# Side-chain variation in a nanobody designed against 5-oxoprolinase subunit A

The target is 5-oxoprolinase subunit A from Actinomycetes: MDLNSDLGEGFGQWRLGDDEALLDVVTSANVACGFHAGDPSIMRRVCARAAESGVAVGAQVSYRDLAGFGRRFIDVEPAELTADVLYQLGALEAFARVAGSRVRYVKPHGALYNTIVAHEEQAAAVVQAVVEYDRDLPVLGLPGSAWLRLADEAGLTTVAEAFADREYTPQGTLVSRRLPGAVLHDADEIARRCVAMATGEPVTDVEGGLLRLSPESICVHGDTQGAVQIARRVREALTTAGVALAPFAA

The starting nanobody, numbered sequentially along its chain, is: EVQLVESGGGVVQPGRSLRLSCAASGFTVKYYEMHWVRQAPGKGLEWIGNIDFVGNAYYNPSLKSLVTISRDDSTNTLYLQMNSLRAEDTAIYYCARDNVDGYTDNILQGLDSWGKGTLVTVSS

Predicted starting complex, target first:
Amino acid sequence: MDLNSDLGEGFGQWRLGDDEALLDVVTSANVACGFHAGDPSIMRRVCARAAESGVAVGAQVSYRDLAGFGRRFIDVEPAELTADVLYQLGALEAFARVAGSRVRYVKPHGALYNTIVAHEEQAAAVVQAVVEYDRDLPVLGLPGSAWLRLADEAGLTTVAEAFADREYTPQGTLVSRRLPGAVLHDADEIARRCVAMATGEPVTDVEGGLLRLSPESICVHGDTQGAVQIARRVREALTTAGVALAPFAA
Amino acid sequence: EVQLVESGGGVVQPGRSLRLSCAASGFTVKYYEMHWVRQAPGKGLEWIGNIDFVGNAYYNPSLKSLVTISRDDSTNTLYLQMNSLRAEDTAIYYCARDNVDGYTDNILQGLDSWGKGTLVTVSS
Repeated sequence: MDLNSDLGEGFGQWRLGDDEALLDVVTSANVACGFHAGDPSIMRRVCARAAESGVAVGAQVSYRDLAGFGRRFIDVEPAELTADVLYQLGALEAFARVAGSRVRYVKPHGALYNTIVAHEEQAAAVVQAVVEYDRDLPVLGLPGSAWLRLADEAGLTTVAEAFADREYTPQGTLVSRRLPGAVLHDADEIARRCVAMATGEPVTDVEGGLLRLSPESICVHGDTQGAVQIARRVREALTTAGVALAPFAA
Repeated sequence: EVQLVESGGGVVQPGRSLRLSCAASGFTVKYYEMHWVRQAPGKGLEWIGNIDFVGNAYYNPSLKSLVTISRDDSTNTLYLQMNSLRAEDTAIYYCARDNVDGYTDNILQGLDSWGKGTLVTVSS
């Protein structure tokens, strides 16, 4: 099972999360590419540390929205979005290569991730960027999204992920972060959900029904207080349950 | 120009049902989380519920059994169905657009566009 997390999300003097500690826990790192967070020095440092730790580097592509941390929908023209994604892939690839590695996958960030679940024109624009850049580059996303469907139709390798710390709808989509209770904080509950996801057991949706997700990767968030401790608890629980941890892109 | 126009308000007897509409222009409704909010006379704003961009609706727990939010993507219109109306449901009803990704202590914080509202009066 792959564990992925967002990393490199600082900017200048600002830091978000603990990149060093998360690199000891995760198997894949979604590295910020400079449009929502991250800068050249941060990207260089994180790519070097990921290479040292044997962690796969993925491009965390976003809208051009530093001020909003990529968390606002932007009704950008599809061709402009394609170019923005290409730019971000190239920027991160330079630092991955310097570190003796490569960008191994693409995972959109924030509002872009959520938008392309249903927004077919923007989903197609992001797919087009990956196709133009490297057809062998796998893409990571939510099962049932337009993002993964259009990527598959274009011949890209798709990887389905699940979120252990998020509430799900009965339809298998994420409950809006705007709502209280959408994000789980109890480490033991999160760890049980991860083990269930990794072993093919159902999890409870927001309405109390049962949902089988069967992900190829599990996302752990690193941007909150206690997030590293939660990530370590998840890794420990998966290991205790006999789940082998490895990057999906290895 | 972003515009939201509510309609369907009026005087209605207790126990009846009413459907409000919110016609949007200048943007595509299905790409945003959209909200219904009301304000009773002499009271503050009360969040009724929202609908997300994949079509899942969420409601204020106190209103959950009385209301349904839906949208019609072909007409760019948001709806609020209200059933078993009571005198305390007398209010100005607003639709609003959300462009914030993340929890806030006040869900009304971050609603960036509002309609003018439509008055519903529940009276015998």

All structures and effects described here come from computational prediction, and none has been measured in the laboratory.

## 1. Tyr31Leu

Tyr31Leu, in the binder's CDR1, is predicted to strongly disfavor binding. Tyr31 rests against target Phe73 and His119, whereas the leucine variant cannot be placed reliably on the target. Leucine is hydrophobic but lacks the flat ring that probably suits these aromatic neighbors. The starting design remains the template.

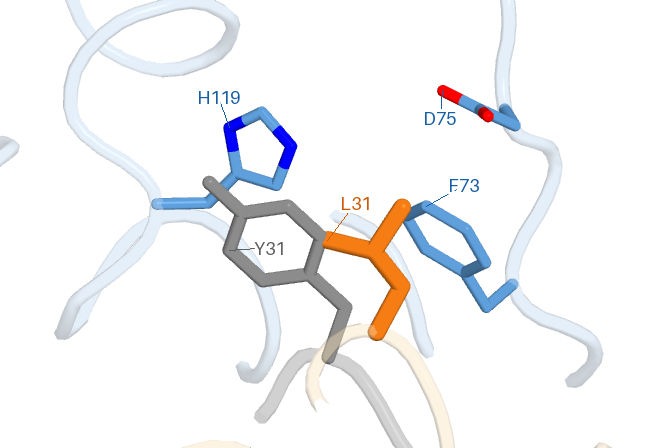
Tyr31Leu is shown with the old side chain in gray, the new one in orange, and target Phe73, Asp75 and His119 in blue. The close-ups each come from a single predicted structure, whose polar contacts are dashed; the text goes by what most predictions agree on, which may be fewer bonds.

## 2. Glu33Tyr and Asn56Pro

In predicted binding, Glu33Tyr (CDR1) with Asn56Pro (CDR2) makes the nanobody far inferior to the template. Glu33 hydrogen-bonds to target Ser176, while Asn56 touches target Thr169 and hydrogen-bonds to Thr173. The variant has no dependable binding mode. Tyrosine adds bulk, and proline constrains the backbone and cannot donate a hydrogen bond, so either could be responsible.

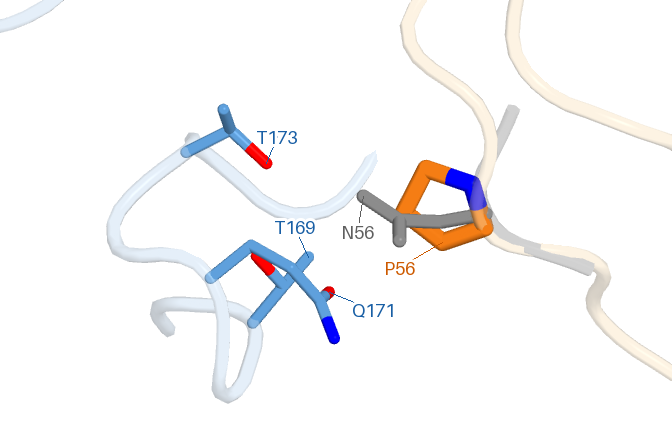
Asn56Pro is shown beside target Thr169, Gln171 and Thr173.

## 3. Val54Ala

The Val54Ala mutant looks, as modelled, like a large step backward. Val54 in CDR2 lies against target Thr173, and with alanine no convincing complex forms. The valine's methyl groups presumably provide packing that the shorter side chain cannot.

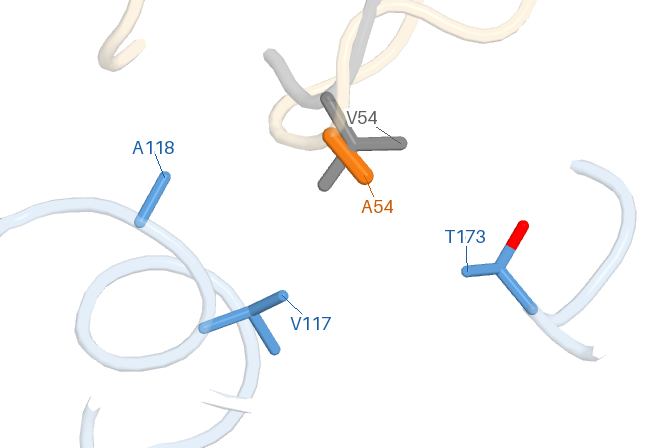
Val54Ala is shown near target Val117, Ala118 and Thr173.

## 4. Ala57Thr and Ile107Val

Together, Ala57Thr (CDR2) and Ile107Val (CDR3) are expected to disfavor binding. Ala57 has no consistent target contact, and Ile107 hydrogen-bonds to target Arg178 through backbone atoms that valine also has. The variant's placement is nevertheless uncertain, which these contacts do not explain.

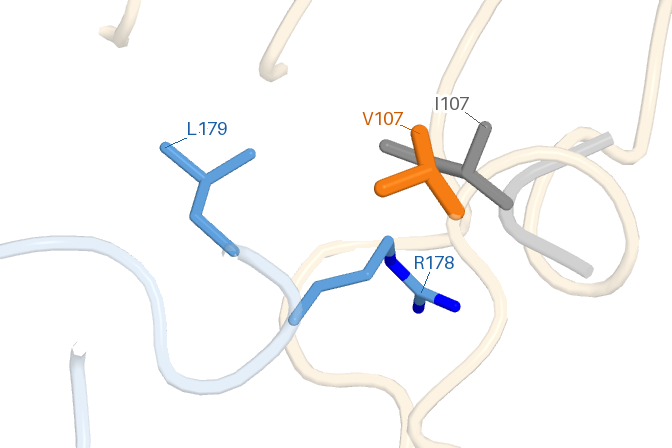
Ile107Val is shown with target Arg178 and Leu179.

## 5. Phe53Ile and Tyr58Phe

The CDR2 mutations Phe53Ile and Tyr58Phe make the binder superior to the template in computed binding. Phe53 contacts target Asn114, whereas Ile53 meets the next helical residue, Thr115. Phe58 keeps the tyrosine's packing against target Val175 and Leu179 and also reaches Thr169. Losing the hydroxyl may suit this largely nonpolar patch, although this variant cannot separate the two effects. Both mutations enter the template.

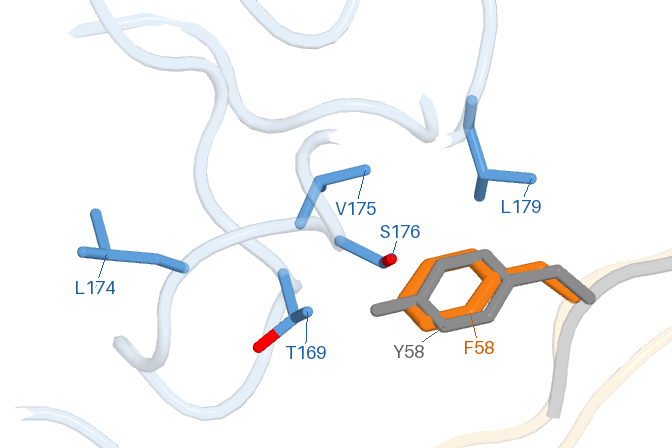
Tyr58Phe is shown among target Thr169, Val175 and Leu179.

## 6. Tyr31Glu

The Tyr31Glu mutant looks like a severe setback in the prediction. It removes the ring that lies against target Phe73 and His119, and no reliable complex results. Since nonpolar leucine and charged glutamate both fare badly, this position probably depends on aromatic shape or on tyrosine itself.

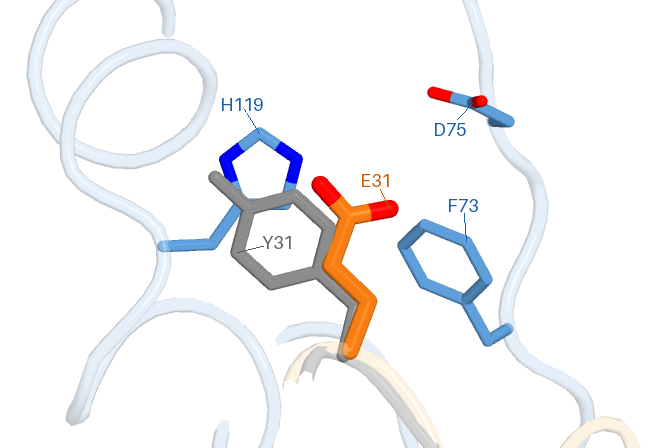
Tyr31Glu is overlaid on the template's pose, near target Phe73, Asp75 and His119.

## 7. Val54Gly

Val54Gly is predicted to weigh heavily against binding. Glycine removes the side chain that meets target Thr173, and the binder's position becomes uncertain. Added flexibility may contribute, but lost packing is the simpler inference because it also accounts for alanine.

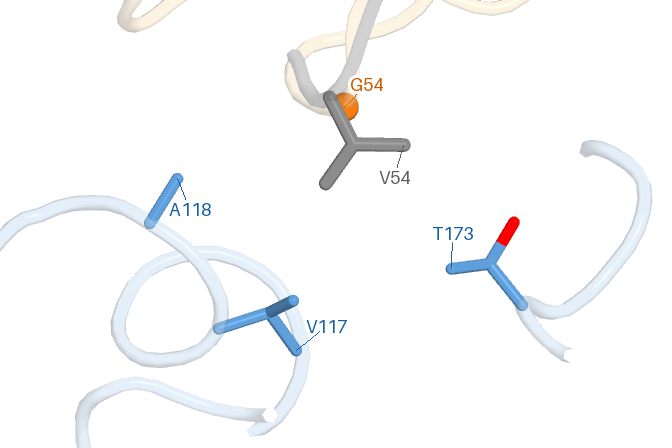
Val54Gly is overlaid on the template's pose, beside target Val117, Ala118 and Thr173.

## 8. Ile53Trp

Ile53Trp leaves the binder far below the template in expected binding. Ile53 sits against target Thr115, while tryptophan instead contacts Asn114 and hydrogen-bonds to its backbone. An added hydrogen bond therefore guarantees no gain. The indole, larger than either isoleucine or phenylalanine, may be difficult to accommodate against this helix.

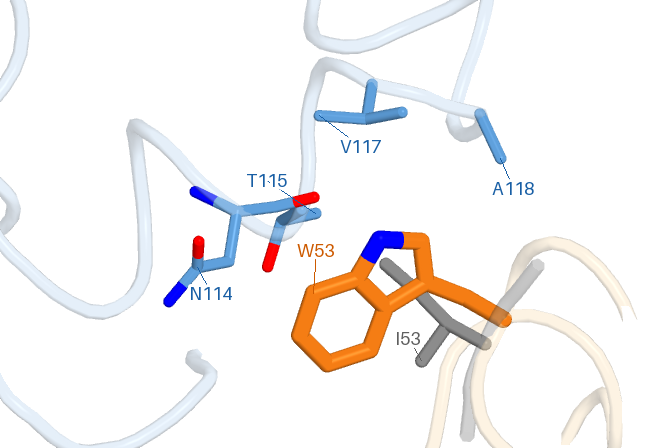
Ile53Trp is shown with target Asn114, Thr115, Val117 and Ala118.

## 9. Val100Ile

The CDR3 mutant Val100Ile looks like an improvement in predicted binding. Valine only grazes target Arg71 and Arg178, whereas isoleucine, one carbon larger, packs against Arg178. Elsewhere, binder Gly102 gains a backbone hydrogen bond to that arginine, and binder Val54 and Tyr103 gain contacts with target Val117 and Leu179, respectively. Better filling beside the arginine plausibly steadies the loop. Ile100 is carried forward.

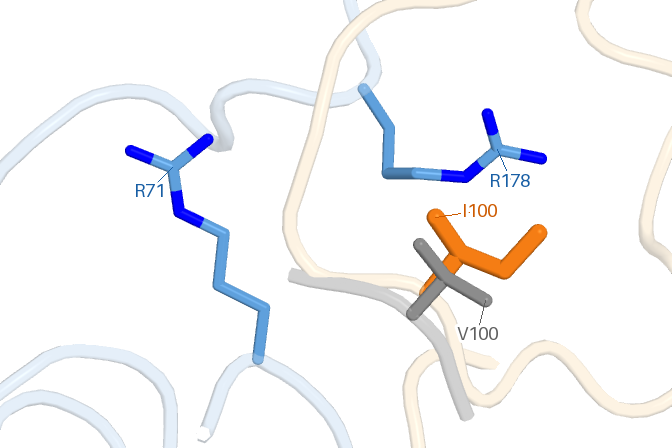
Val100Ile is shown near target Arg71 and Arg178.

## 10. Asn99Gly and Ile100Val

Asn99Gly with Ile100Val, both in CDR3, is computed to disfavor binding. Asn99 hydrogen-bonds to the backbone of target Phe73, but glycine merely brushes Arg72, and Val100 again makes little contact with target Arg178. Binder Gly102 and Tyr103 lose their backbone hydrogen bonds to target Arg178 and Arg177, and binder Val54 loses contact with target Thr173. Because the reversion undoes the preceding gain, the cost of glycine itself is unresolved.

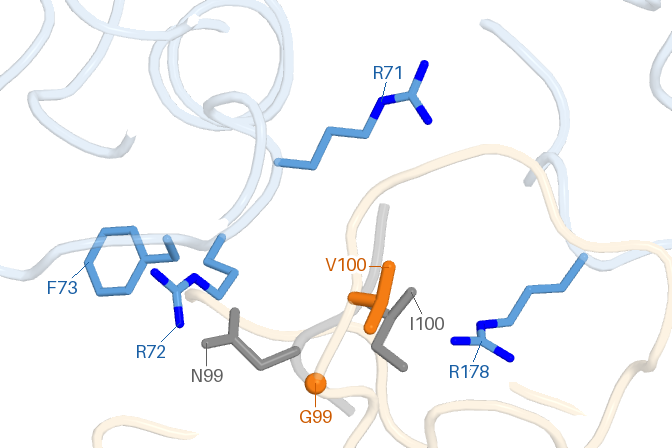
Asn99Gly and Ile100Val are shown with target Arg71, Arg72, Phe73 and Arg178.

## 11. Gly102Asp and Tyr103Val

In modelled binding, Gly102Asp and Tyr103Val in CDR3 lift the binder above the template. Asp102 keeps the backbone hydrogen bond to target Arg178 and adds packing and a salt bridge with Arg71. Val103 barely reaches the target, giving up the tyrosine's backbone hydrogen bond with Arg177 and its contacts with Leu179 and Pro180.

Nearby, binder Asn99 gains contact with target Arg72. At target Arg178, binder Ile100 adds a backbone hydrogen bond and Thr104 exchanges a hydrogen bond for packing. The new charge pair may outweigh the losses, but neither mutation is tested alone. Both join the template.

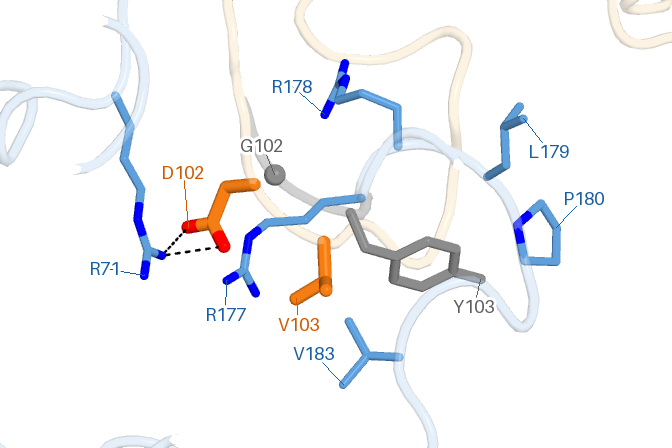
Gly102Asp and Tyr103Val are shown among target Arg71, Arg177, Arg178, Leu179 and Pro180.

## 12. Phe58Tyr

The Phe58Tyr revertant looks like a large step backward in predicted binding. Both rings lie against target Val175 and Leu179, so the contacts alone offer no explanation, although a hydroxyl may be costly to bury there. This comparison isolates position 58 and supports phenylalanine in the current template, leaving the contribution of Phe53Ile open.

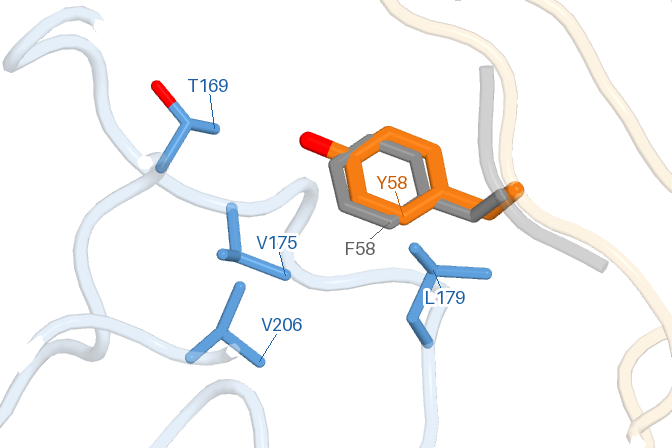
Phe58Tyr is shown beside target Thr169, Val175, Leu179 and Val206.

## 13. Tyr32Ile and Asp98Tyr

Tyr32Ile (CDR1) with Asp98Tyr (CDR3) is expected to sharply disfavor binding. Ile32 preserves contact with target Phe73, and Tyr98 still lies against target Arg178 but cannot form the aspartate's salt bridge. A new backbone hydrogen bond from binder Asp101 to target Arg71 and packing of binder Val103 against target Arg177 do not compensate. The lost charge is a plausible cause, though the missing ring at position 32 may also matter.

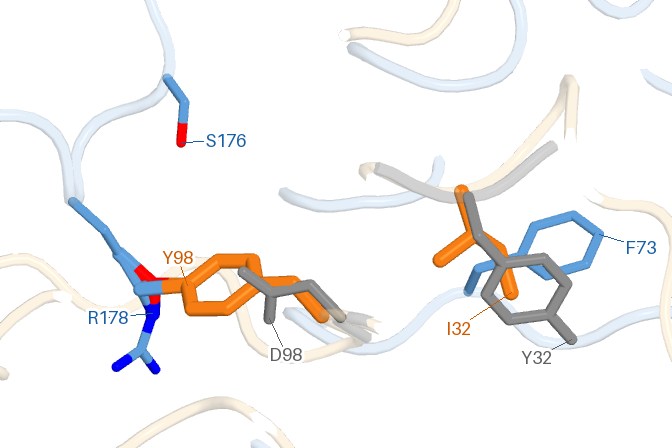
Tyr32Ile and Asp98Tyr are shown with target Phe73, Ser176 and Arg178.

## 14. Glu33Asp and Asp101Tyr

Glu33Asp (CDR1) and Asp101Tyr (CDR3) make the binder much inferior to the template in computed binding. The shorter Asp33 loses the hydrogen bond to target Ser176. Tyr101 retains packing and backbone pairing with target Arg71, but trades a hydrogen bond to Asn114 for contact with Ala111. Binder Ile53 gains contact with target Ala118, while CDR3 loses some packing against target Phe73 and Arg178. Either mutation could underlie the decline.

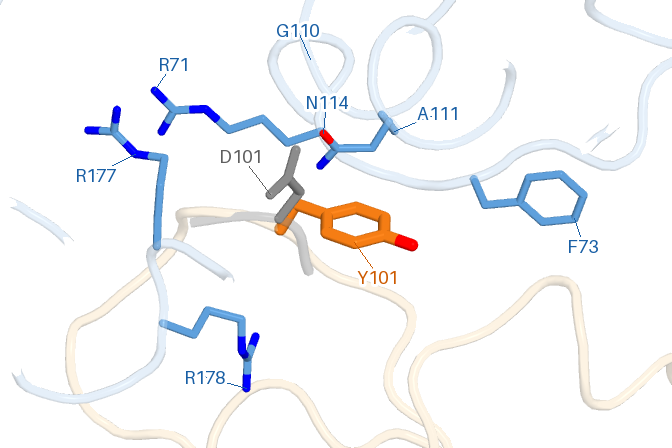
Asp101Tyr is shown among target Arg71, Phe73, Ala111, Asn114 and Arg178.

## 15. Tyr32Lys and Phe58Arg

The mutant combining Tyr32Lys and Phe58Arg looks, as modelled, like a major setback. The original rings contact target Phe73 and the Val175/Leu179 patch, respectively, and without them no credible placement emerges. Flexible cations probably suit these nonpolar surfaces poorly, particularly at an arginine-rich site, but their separate effects are unknown.

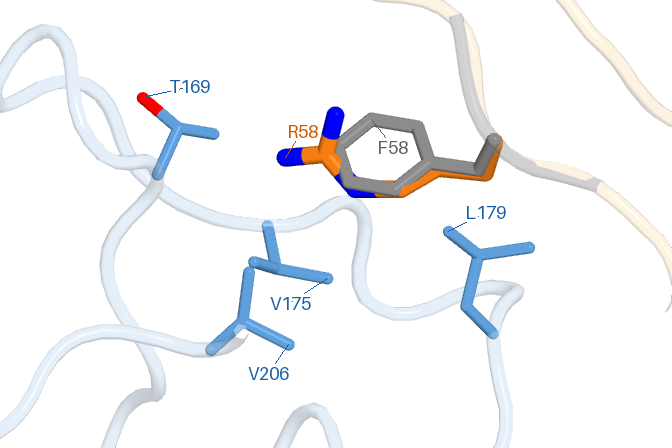
Phe58Arg is overlaid on the template's pose, near target Thr169, Val175, Leu179 and Val206.

## Final design and interface preferences

The best design is variant 11, which carries Phe53Ile, Tyr58Phe, Val100Ile, Gly102Asp and Tyr103Val. Its interface is predicted with confidence and ranks far above that of the starting nanobody.

Its sequence is: EVQLVESGGGVVQPGRSLRLSCAASGFTVKYYEMHWVRQAPGKGLEWIGNIDIVGNAFYNPSLKSLVTISRDDSTNTLYLQMNSLRAEDTAIYYCARDNIDDVTDNILQGLDSWGKGTLVTVSS

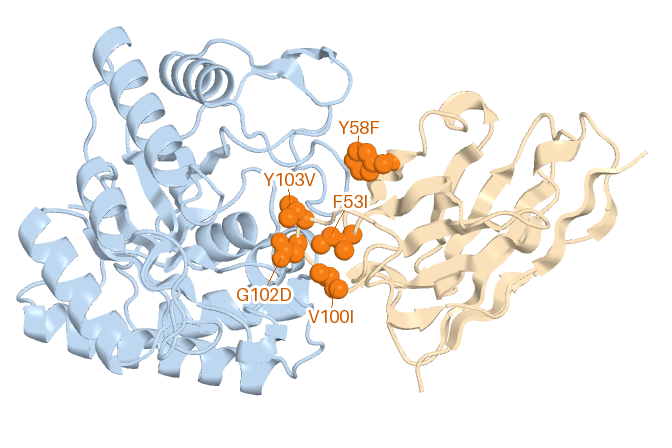
The final complex is shown with the target in pale blue, the binder in pale orange, and side chains that differ from the start as orange spheres.

The predictions favor an acidic CDR3 facing the target's arginines. Binder Asp98 and Asp102 form salt bridges with target Arg178 and Arg71, respectively, while backbone groups at binder positions 100, 102 and 109 hydrogen-bond to Arg178. Isoleucine at position 100 packs against this arginine better than valine does.

Elsewhere, the favored binder presents aromatic Tyr31 and Tyr32 to target Phe73, and Phe58 to target Val175 and Leu179, with framework Trp47 also meeting Leu179. Its branched, nonpolar Ile53 and Val54 cover target Thr115 and Thr173. Its Glu33, Asn56, Asn99 and Asp101 supply hydrogen bonds that appear worth retaining, although the evidence for these, as for positions 32, 98 and 102, comes from paired mutations.

The predictions argue against leucine or glutamate at binder position 31, tryptophan at 53, a side chain smaller than valine at 54, and tyrosine at 58. More tentatively, they discourage removing the interface's acidic residues or replacing its aromatic rings with positive charges.